# Shaping a minibinder against CsgB

The target is the curlin minor subunit CsgB from Alphaproteobacteria.

Target sequence: MTMARHIRIAACAAALGLLTAGAAPATAEDLLVHGFESAASSAGSLMQPIQPAGAGAATGSTSSIIQLGTDNHATAALTGSGHLAVVQQSGTGNRAMQAIEGTGSTALLVQGGSNNTVAQVSRGNDNFQLVGVSGSNNDVGYVQVGDQLAGVLDVRDAENTSVFALQTPQSGRFLMPTGIRGLENKVVVVVPGRMYVLPKR

Starting minibinder sequence: DSKAEIIKMIGKAILKFLRRIIKDPEKYFKDNSDEELKEFFFIVLNYMKNLIEYTKDDPELYKLAKKAYDKIYEMYKEHFEN

The two are predicted to dock like this:
């Protein structure tokens, strides 16, 4: 546990070099950084420019970004067809990223408050995810890999809290962690077969 | 796509996934399926309330958001109150 303890106490969320996917978690910061890096990397690989439709290219996909307030930022990358991606932001300094590939998937996001960051990633077909975040200084990542998955992350009234969820068929086709509203200074990591709630330092 | 069409698509997407879950709850829930499904209904209804509030100054958009909310709520009542 000596290496795990170093990860807990460092500001390693900003500089963590841990790249081991699926390894047993060592600290809240390790889980957060690994989970968020995985969500951001998956979003980055899907954030290639949406190409103009050729014959048989992406069709029927819809993205809408609705922003109220100041310094809110959102991007959406839809690859494939039949997707619905909606970002609704209010408040100040909120950041959102949506990356969806496959067919027929839906990603809905509502952000309120200040300095909240969300990444939504979906790979596969006919998936659904809804993320709600409010409060201040929260980070949320939700990654779906599979088909016909559905889930909700309801991270309302949170403060300095990070939530990462990886959903696969092994997680179950429906993911809705309870007890993640009103958290303060917590790290929540949901992976197939496990859920961690740890203090955030 | 217009804002009105997006609101309709949101409602349809939510209803589609609710129907899918209700049709085969054993695919989606291990235990306490009624309790988990109720919570999901409440979360998506709350999302629609947020959308209704966002659209309150545009009567056409408000009507569409309210209609979607009402359809989801009727599905909830049909499933749990009968």
């Amino acid at each position: 546990m000596t290496m795990a303890r170093h990860i807990r106490i460092a500001a390693c969320a900003a500089a963590l070099g841990l790249l081991t996917a699926g390894a047993a978690p060592a600290t809240a910061e390790d889980l957060l950084v690994h989970g968020f890096e995985s969500a951001a990397s998956s979003a980055g690989s899907l954030m290639q420019p949406i190409q103009p439709a050729g014959a048989g290219a992406a069709t029927g996909s819809t993205s809408s970004i609705i922003q109220l307030g100041t310094d809110n930022h959102a991007t959406a990358a839809l690859t494939g067809s039949g997707h619905l991606a909606v970002v609704q932001q209010s408040g100040t300094g909120n950041r959102a990223m949506q990356a969806i590939e496959g067919t027929g998937s839906t990603a809905l996001l509502v952000q309120g408050g200040s300095n909240n960051t969300v990444a939504q990633v979906s790979r596969g077909n006919d998936n659904f995810q809804l993320v709600g975040v409010s409060g201040s200084n929260n980070d949320v990542g939700y990654v779906q890999v599979g088909d016909q998955l559905a889930g909700v992350l309801d991270v309302r009234d949170a403060e300095n809290t990070s939530v990462f969820a990886l959903q696969t068929p092994q997680s179950g086709r429906f993911l809705m962690p309870t007890g993640i509203r009103g958290l303060e200074n917590k790290v929540v990591v949901v992976v197939p077969g496990r859920m961690y709630v740890l203090p955030k330092r | 796509d217009s804002k009105a069409e997006i609101i309709k698509m949101i409602g349809k997407a939510i209803l589609k996934f609710l129907r899918r879950i209700i049709k085969d709850p054993e695919k989606y829930f291990k235990d306490n399926s009624d309790e988990e499904l109720k919570e999901f209904f409440f979360i998506v209804l709350n999302y629609m309330k947020n959308l209704i509030e966002y659209t309150k100054d545009d009567p056409e958009l408000y009507k569409l958001a309210k209609k979607a909310y009402d359809k989801i709520y009727e599905m909830y009542k049909e499933h749990f109150e009968n």

All structures and binding effects here are computed predictions, and none has been measured in the laboratory.

## 1. M9L, I14F and I43R

In the starting binder, our first parent, Met9 and Ile14 sit on helix 1. Met9 touches target Thr62 and Leu84, and Ile14 touches target Leu108 and Phe128. On helix 2, Ile43 meets target Val152 and Met176.

This design greatly underperforms in silico and has no reliable docked position. A charged arginine among nonpolar neighbors is a plausible cause, but the three swaps cannot be separated.

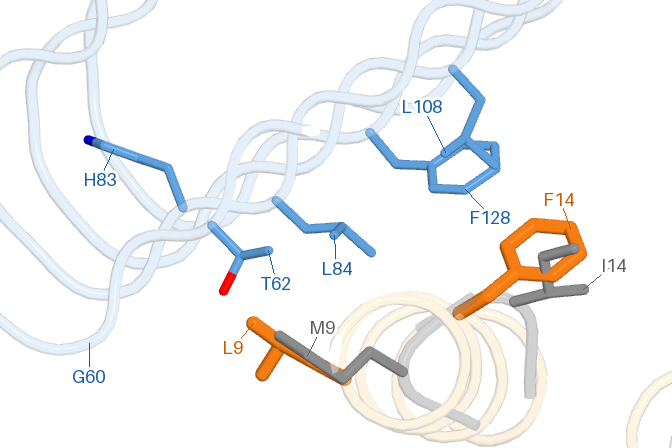
I14F and M9L near target Thr62, Leu84, Leu108 and Phe128, with old side chains gray, new ones orange and target residues blue. These views use one predicted model apiece and draw its polar contacts as dashes; the description keeps to bonds found in a majority of the models.

## 2. I10P and R20Y

On binder helix 1, Ile10 rests against target Val86 and Leu108, while Arg20 hydrogen-bonds to the backbone of target Asp126.

The pair is predicted to weaken binding sharply, and the binder's placement becomes uncertain. Proline lacks the backbone NH that a helix uses for hydrogen bonding and may distort it; losing the arginine could also matter.

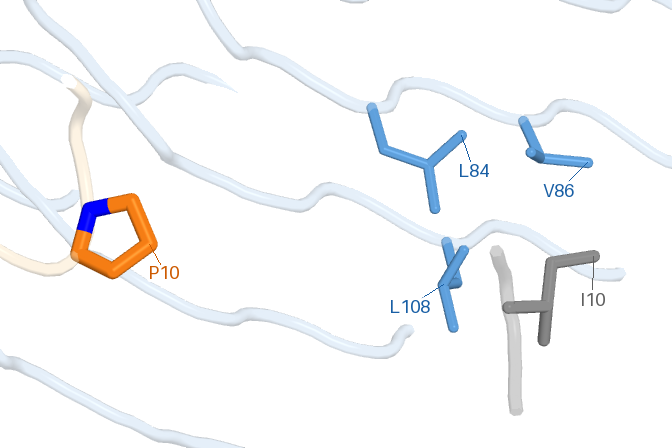
I10P beside target Leu84, Val86 and Leu108.

## 3. I10Y and Y28E

Binder Ile10, over target Val86 and Leu108, now changes along with Tyr28, a binder loop residue lying against target Arg173 and Phe174.

In silico, the result underperforms by a wide margin, with no trustworthy complex to inspect. Tyrosine may be too bulky at position 10, and glutamate offers no ring to lay against the target loop.

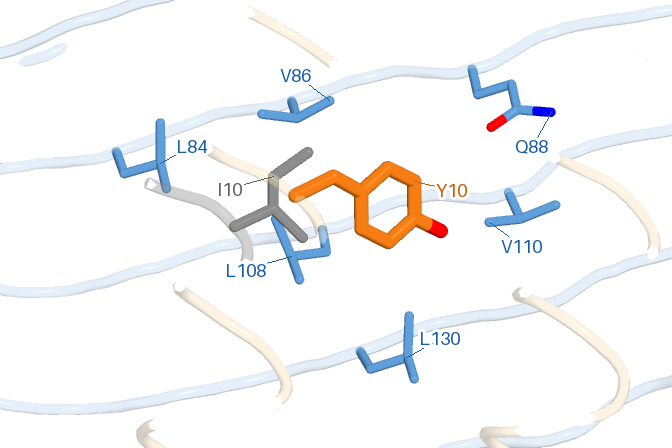
I10Y among target Val86, Gln88, Leu108 and Val110.

## 4. R20A, F40Y and N46K

Binder Arg20 bonds to the backbone of target Asp126. On helix 2, Phe40 nestles among target Phe128, Val152 and Phe174, and Asn46 grazes target Arg156.

Together the swaps are predicted to weaken binding. Ala20 makes no lasting contact, and Tyr40 loses target Phe128. Lys46 forms a salt bridge with target Asp154 but also lies against the positive Arg156. Repulsion and the lost contacts may outweigh the new bridge.

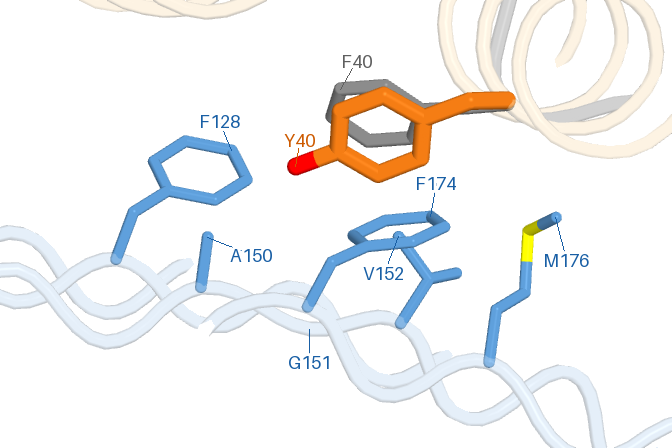
F40Y beside target Phe128, Val152 and Phe174.

## 5. I21R and L51S

Ile21 on binder helix 1 leans on target Phe174, and Leu51 on helix 2 only brushes target Gln88.

The design underperforms the parent in silico. The binder shifts and Ser51 hydrogen-bonds to target Gln88, but Arg21 finds no stable partner and Arg20 loses its bond to target Asp126. The added polar contact apparently fails to repay these losses.

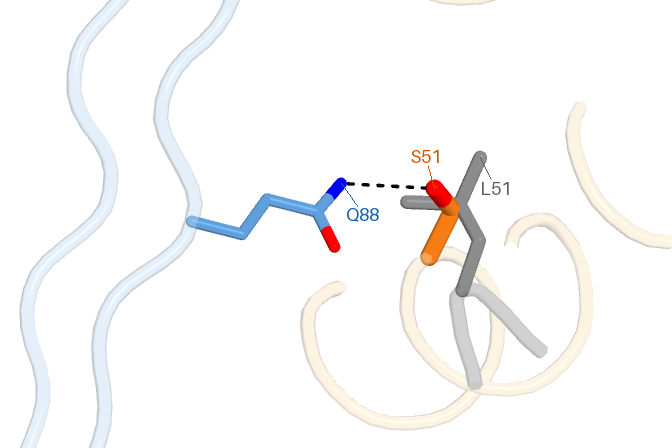
L51S next to target Gln88.

## 6. D1L, M9W and Y28W

In this parent, Asp1 has no persistent target contact. Met9 touches target Thr62 and Leu84, and Tyr28 touches target Arg173 and Phe174.

Predicted binding weakens greatly, and no dependable arrangement emerges. Either tryptophan could crowd a site suited to a smaller residue, though there are no contacts to confirm this.

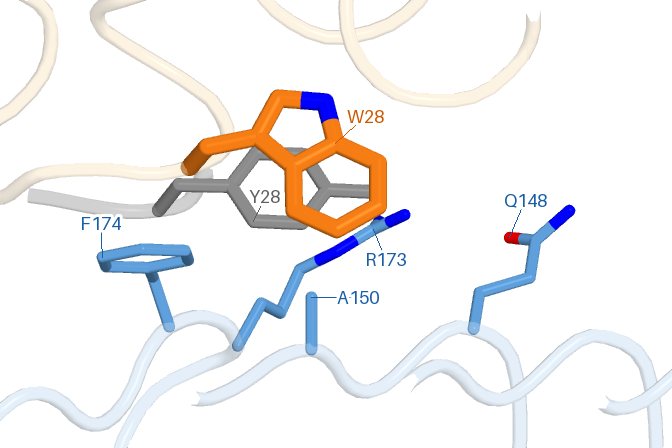
Y28W near target Gln148, Arg173 and Phe174.

## 7. I43P

Binder Ile43 sits within helix 2, against target Val152 and Met176.

This swap alone is predicted to weaken binding severely, leaving the binder without a convincing placement. Proline probably disrupts the helix while also removing useful nonpolar packing. The starting binder remains the parent.

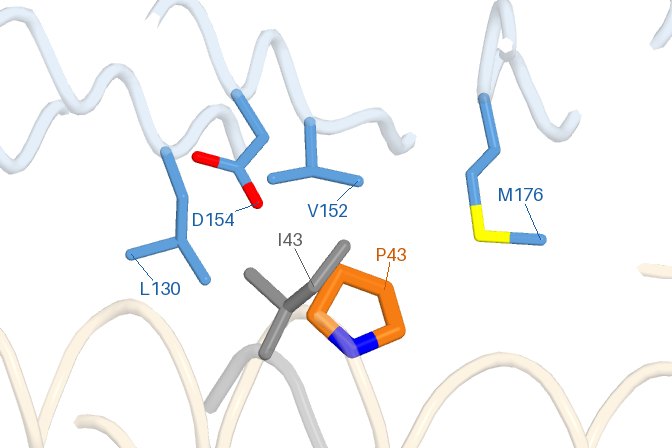
I43P near target Leu130, Val152, Asp154 and Met176.

## 8. I6V, E36K and N46S

Ile6 on binder helix 1 contacts target Ser64. On helix 2, Glu36 and Asn46 skim target Met176 and Arg156, respectively.

The combination outperforms in silico and becomes the parent. Val6 still contacts target Ser64, and Lys36 and Ser46 remain marginal. The contacts do not explain the gain, and no single swap can take the credit.

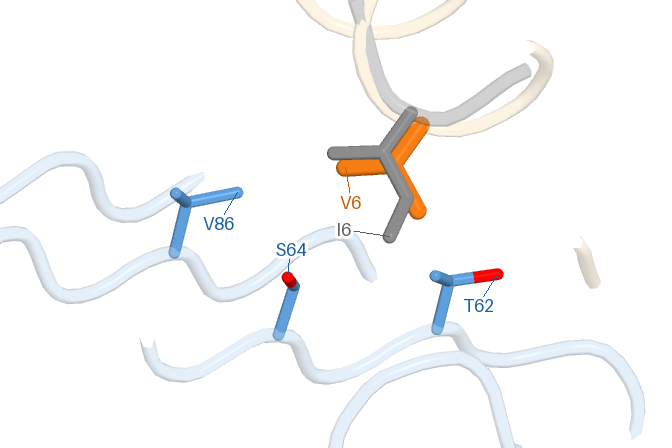
I6V beside target Thr62, Ser64 and Val86.

## 9. V6A

The new parent's Val6 lies against Ser64 on a target strand.

Trimming it to alanine is predicted to weaken binding greatly. Ala6 only just reaches target Thr62 and Ser64. Since isoleucine and valine both maintain the contact, this position seems to need more bulk than a methyl group.

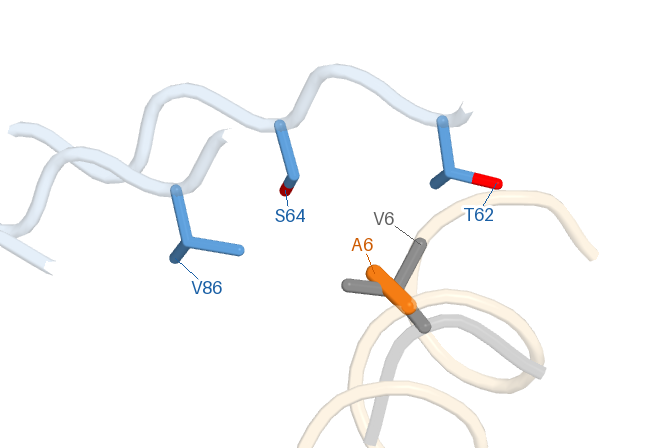
V6A beside target Thr62, Ser64 and Val86.

## 10. I14F and I21R

Binder Ile14 covers target Leu108 and Phe128, and binder Ile21 meets target Phe174.

The design underperforms heavily in silico, with no reliable binding geometry. A rigid ring may overfill the first site, and arginine may suit the second poorly. Both swaps appeared in earlier underperforming designs, but neither has been isolated.

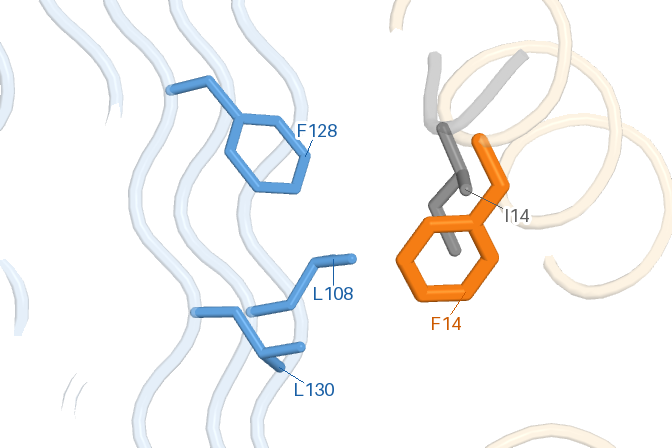
I14F near target Leu108, Phe128 and Leu130.

## 11. Y28F and F29I

In the binder loop, Tyr28 and Phe29 both touch target Phe174, and Tyr28 also touches target Arg173.

Predicted binding is essentially unchanged, so the parent stays. Phe28 retains only target Arg173, while Ile29 holds target Phe174. Elsewhere, binder Lys16 gains a salt bridge with target Asp126. The loop seems to tolerate these conservative swaps, although the bridge could mask a small loss.

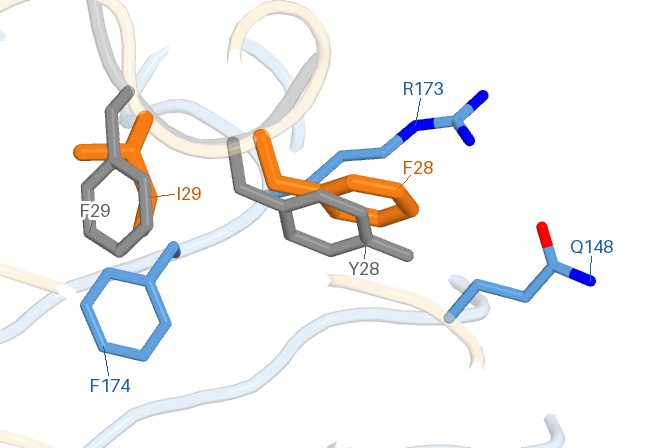
Y28F and F29I near target Gln148, Arg173 and Phe174.

## 12. D1Y

In the current parent, the N-terminal Asp1 touches target Thr62 and hydrogen-bonds to it.

With tyrosine here, the binder underperforms in silico. Tyr1 keeps the contact without the hydrogen bond, and binder Lys27 loses its contact with target Arg173. The short carboxylate is probably a better partner for the threonine.

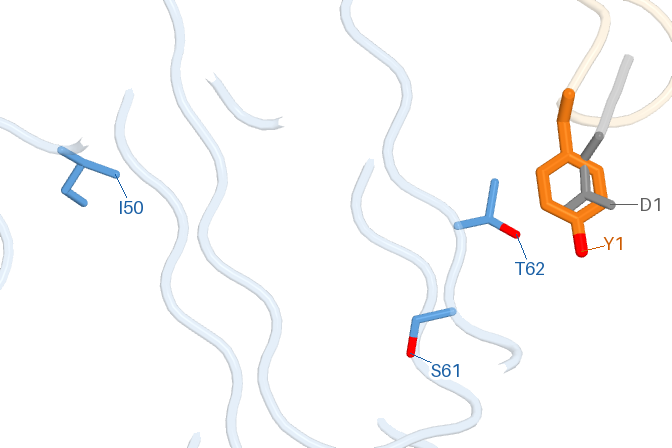
D1Y near target Ile50, Ser61 and Thr62.

## 13. S2H

Ser2, at the start of binder helix 1, makes no consistent contact with the target.

Histidine is predicted to strengthen binding, and this design becomes the parent. His2 hydrogen-bonds to the backbone of target Ile65. The binder shifts, bringing Lys3 and Val6 onto target Ile66 and Met9 onto target Val86. In exchange, Val6, Ile10 and Ile14 lose target Ser64, Leu108 and Phe128, respectively. Histidine's longer reach likely helps anchor this end of the helix.

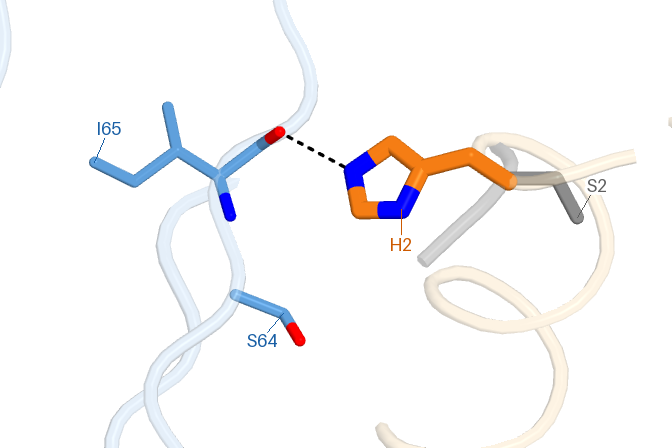
S2H beside target Ser64 and Ile65.

## 14. I7F

Ile7 on binder helix 1 now rests on target Ile66.

Phenylalanine is predicted to weaken binding substantially. Phe7 makes only glancing contact with target Ile66. Binder Lys3 and Val6 also leave that residue, and Met9 leaves target Val86. Some earlier contacts return, but the larger ring seems to prevent the parent's close fit.

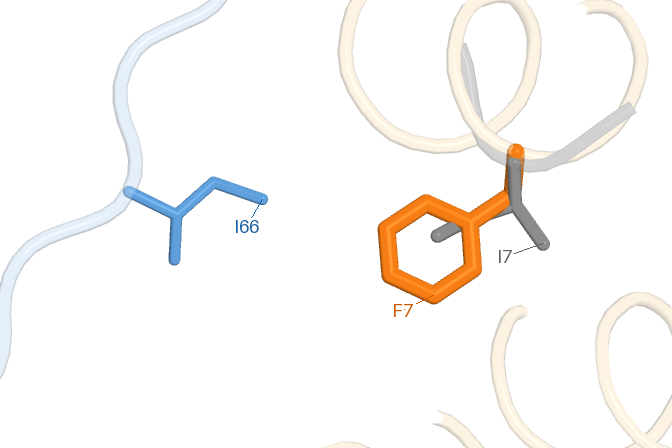
I7F next to target Ile66.

## 15. F17A and Y54V

Phe17 on binder helix 1 contacts target Phe128, Ala150 and Phe174. Tyr54 on helix 2 contacts target Ser90, Val110 and Gly112.

This design outperforms the parent in silico, and both swaps are kept. Ala17 retains target Phe128, while Val54 merely brushes target Gln88. The binder shifts again: His2 meets target Ala53, Val6 regains target Ser64 and Ile10 regains target Leu108. Lys3 and Val6 give up target Ile66, and Met9 gives up target Val86. Removing bulk may let the helices settle better, though either swap could be responsible.

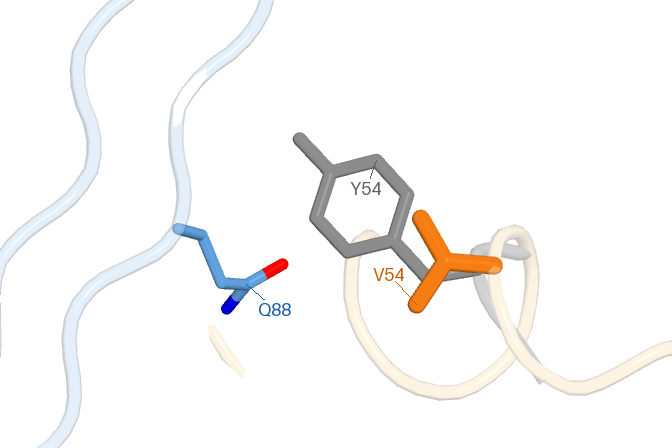
Y54V next to target Gln88.

## The final design and what CsgB favors

Design 15 is the best overall and far outperforms the starting binder in silico. It carries S2H, I6V, F17A, E36K, N46S and Y54V, and its interface is predicted with confidence.

Final sequence: DHKAEVIKMIGKAILKALRRIIKDPEKYFKDNSDEKLKEFFFIVLSYMKNLIEVTKDDPELYKLAKKAYDKIYEMYKEHFEN

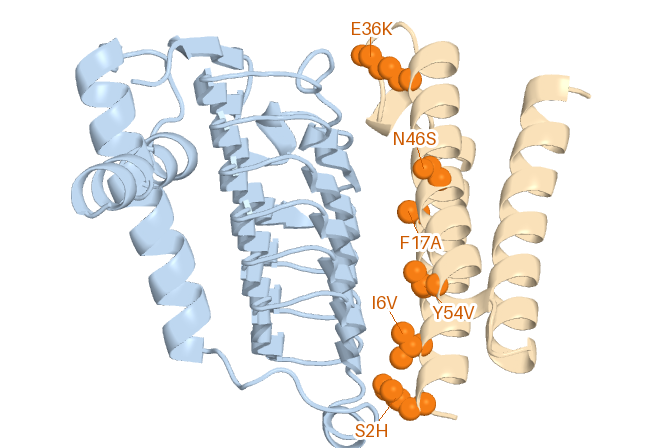
The final complex, with the target pale blue, the binder pale orange and side chains that differ from the start as orange spheres.

The predictions favor two intact helices presenting a largely nonpolar face to the target's strands. On binder helix 1, medium-sized side chains at 6, 9, 10 and 14 cover the stretch from target Thr62 and Ser64 across Leu84, Val86 and Leu108 to Phe128, with alanine sufficient at 13 and 17. On helix 2, aromatic Phe40 and branched Ile43 meet target Val152, while Tyr47 covers target Leu108, Val110 and Leu130. Hydrophobic binder residues at 21, 28, 29 and 40 surround target Phe174.

Polar contacts line the edges. Binder His2, the only swap predicted to help on its own, finishes hydrogen-bonded to the backbone of target Ala53. Binder Lys16 and Arg20 engage target Asp126, Tyr28 bonds to the backbone of target Gln148, and Asn50 bonds to target Gln88.

Single swaps argue against proline at binder position 43, alanine at 6, phenylalanine at 7 and tyrosine at 1. Less directly, the combined swaps suggest that the predictions favor keeping charges out of the nonpolar patches and large rings out of positions 9, 10 and 14.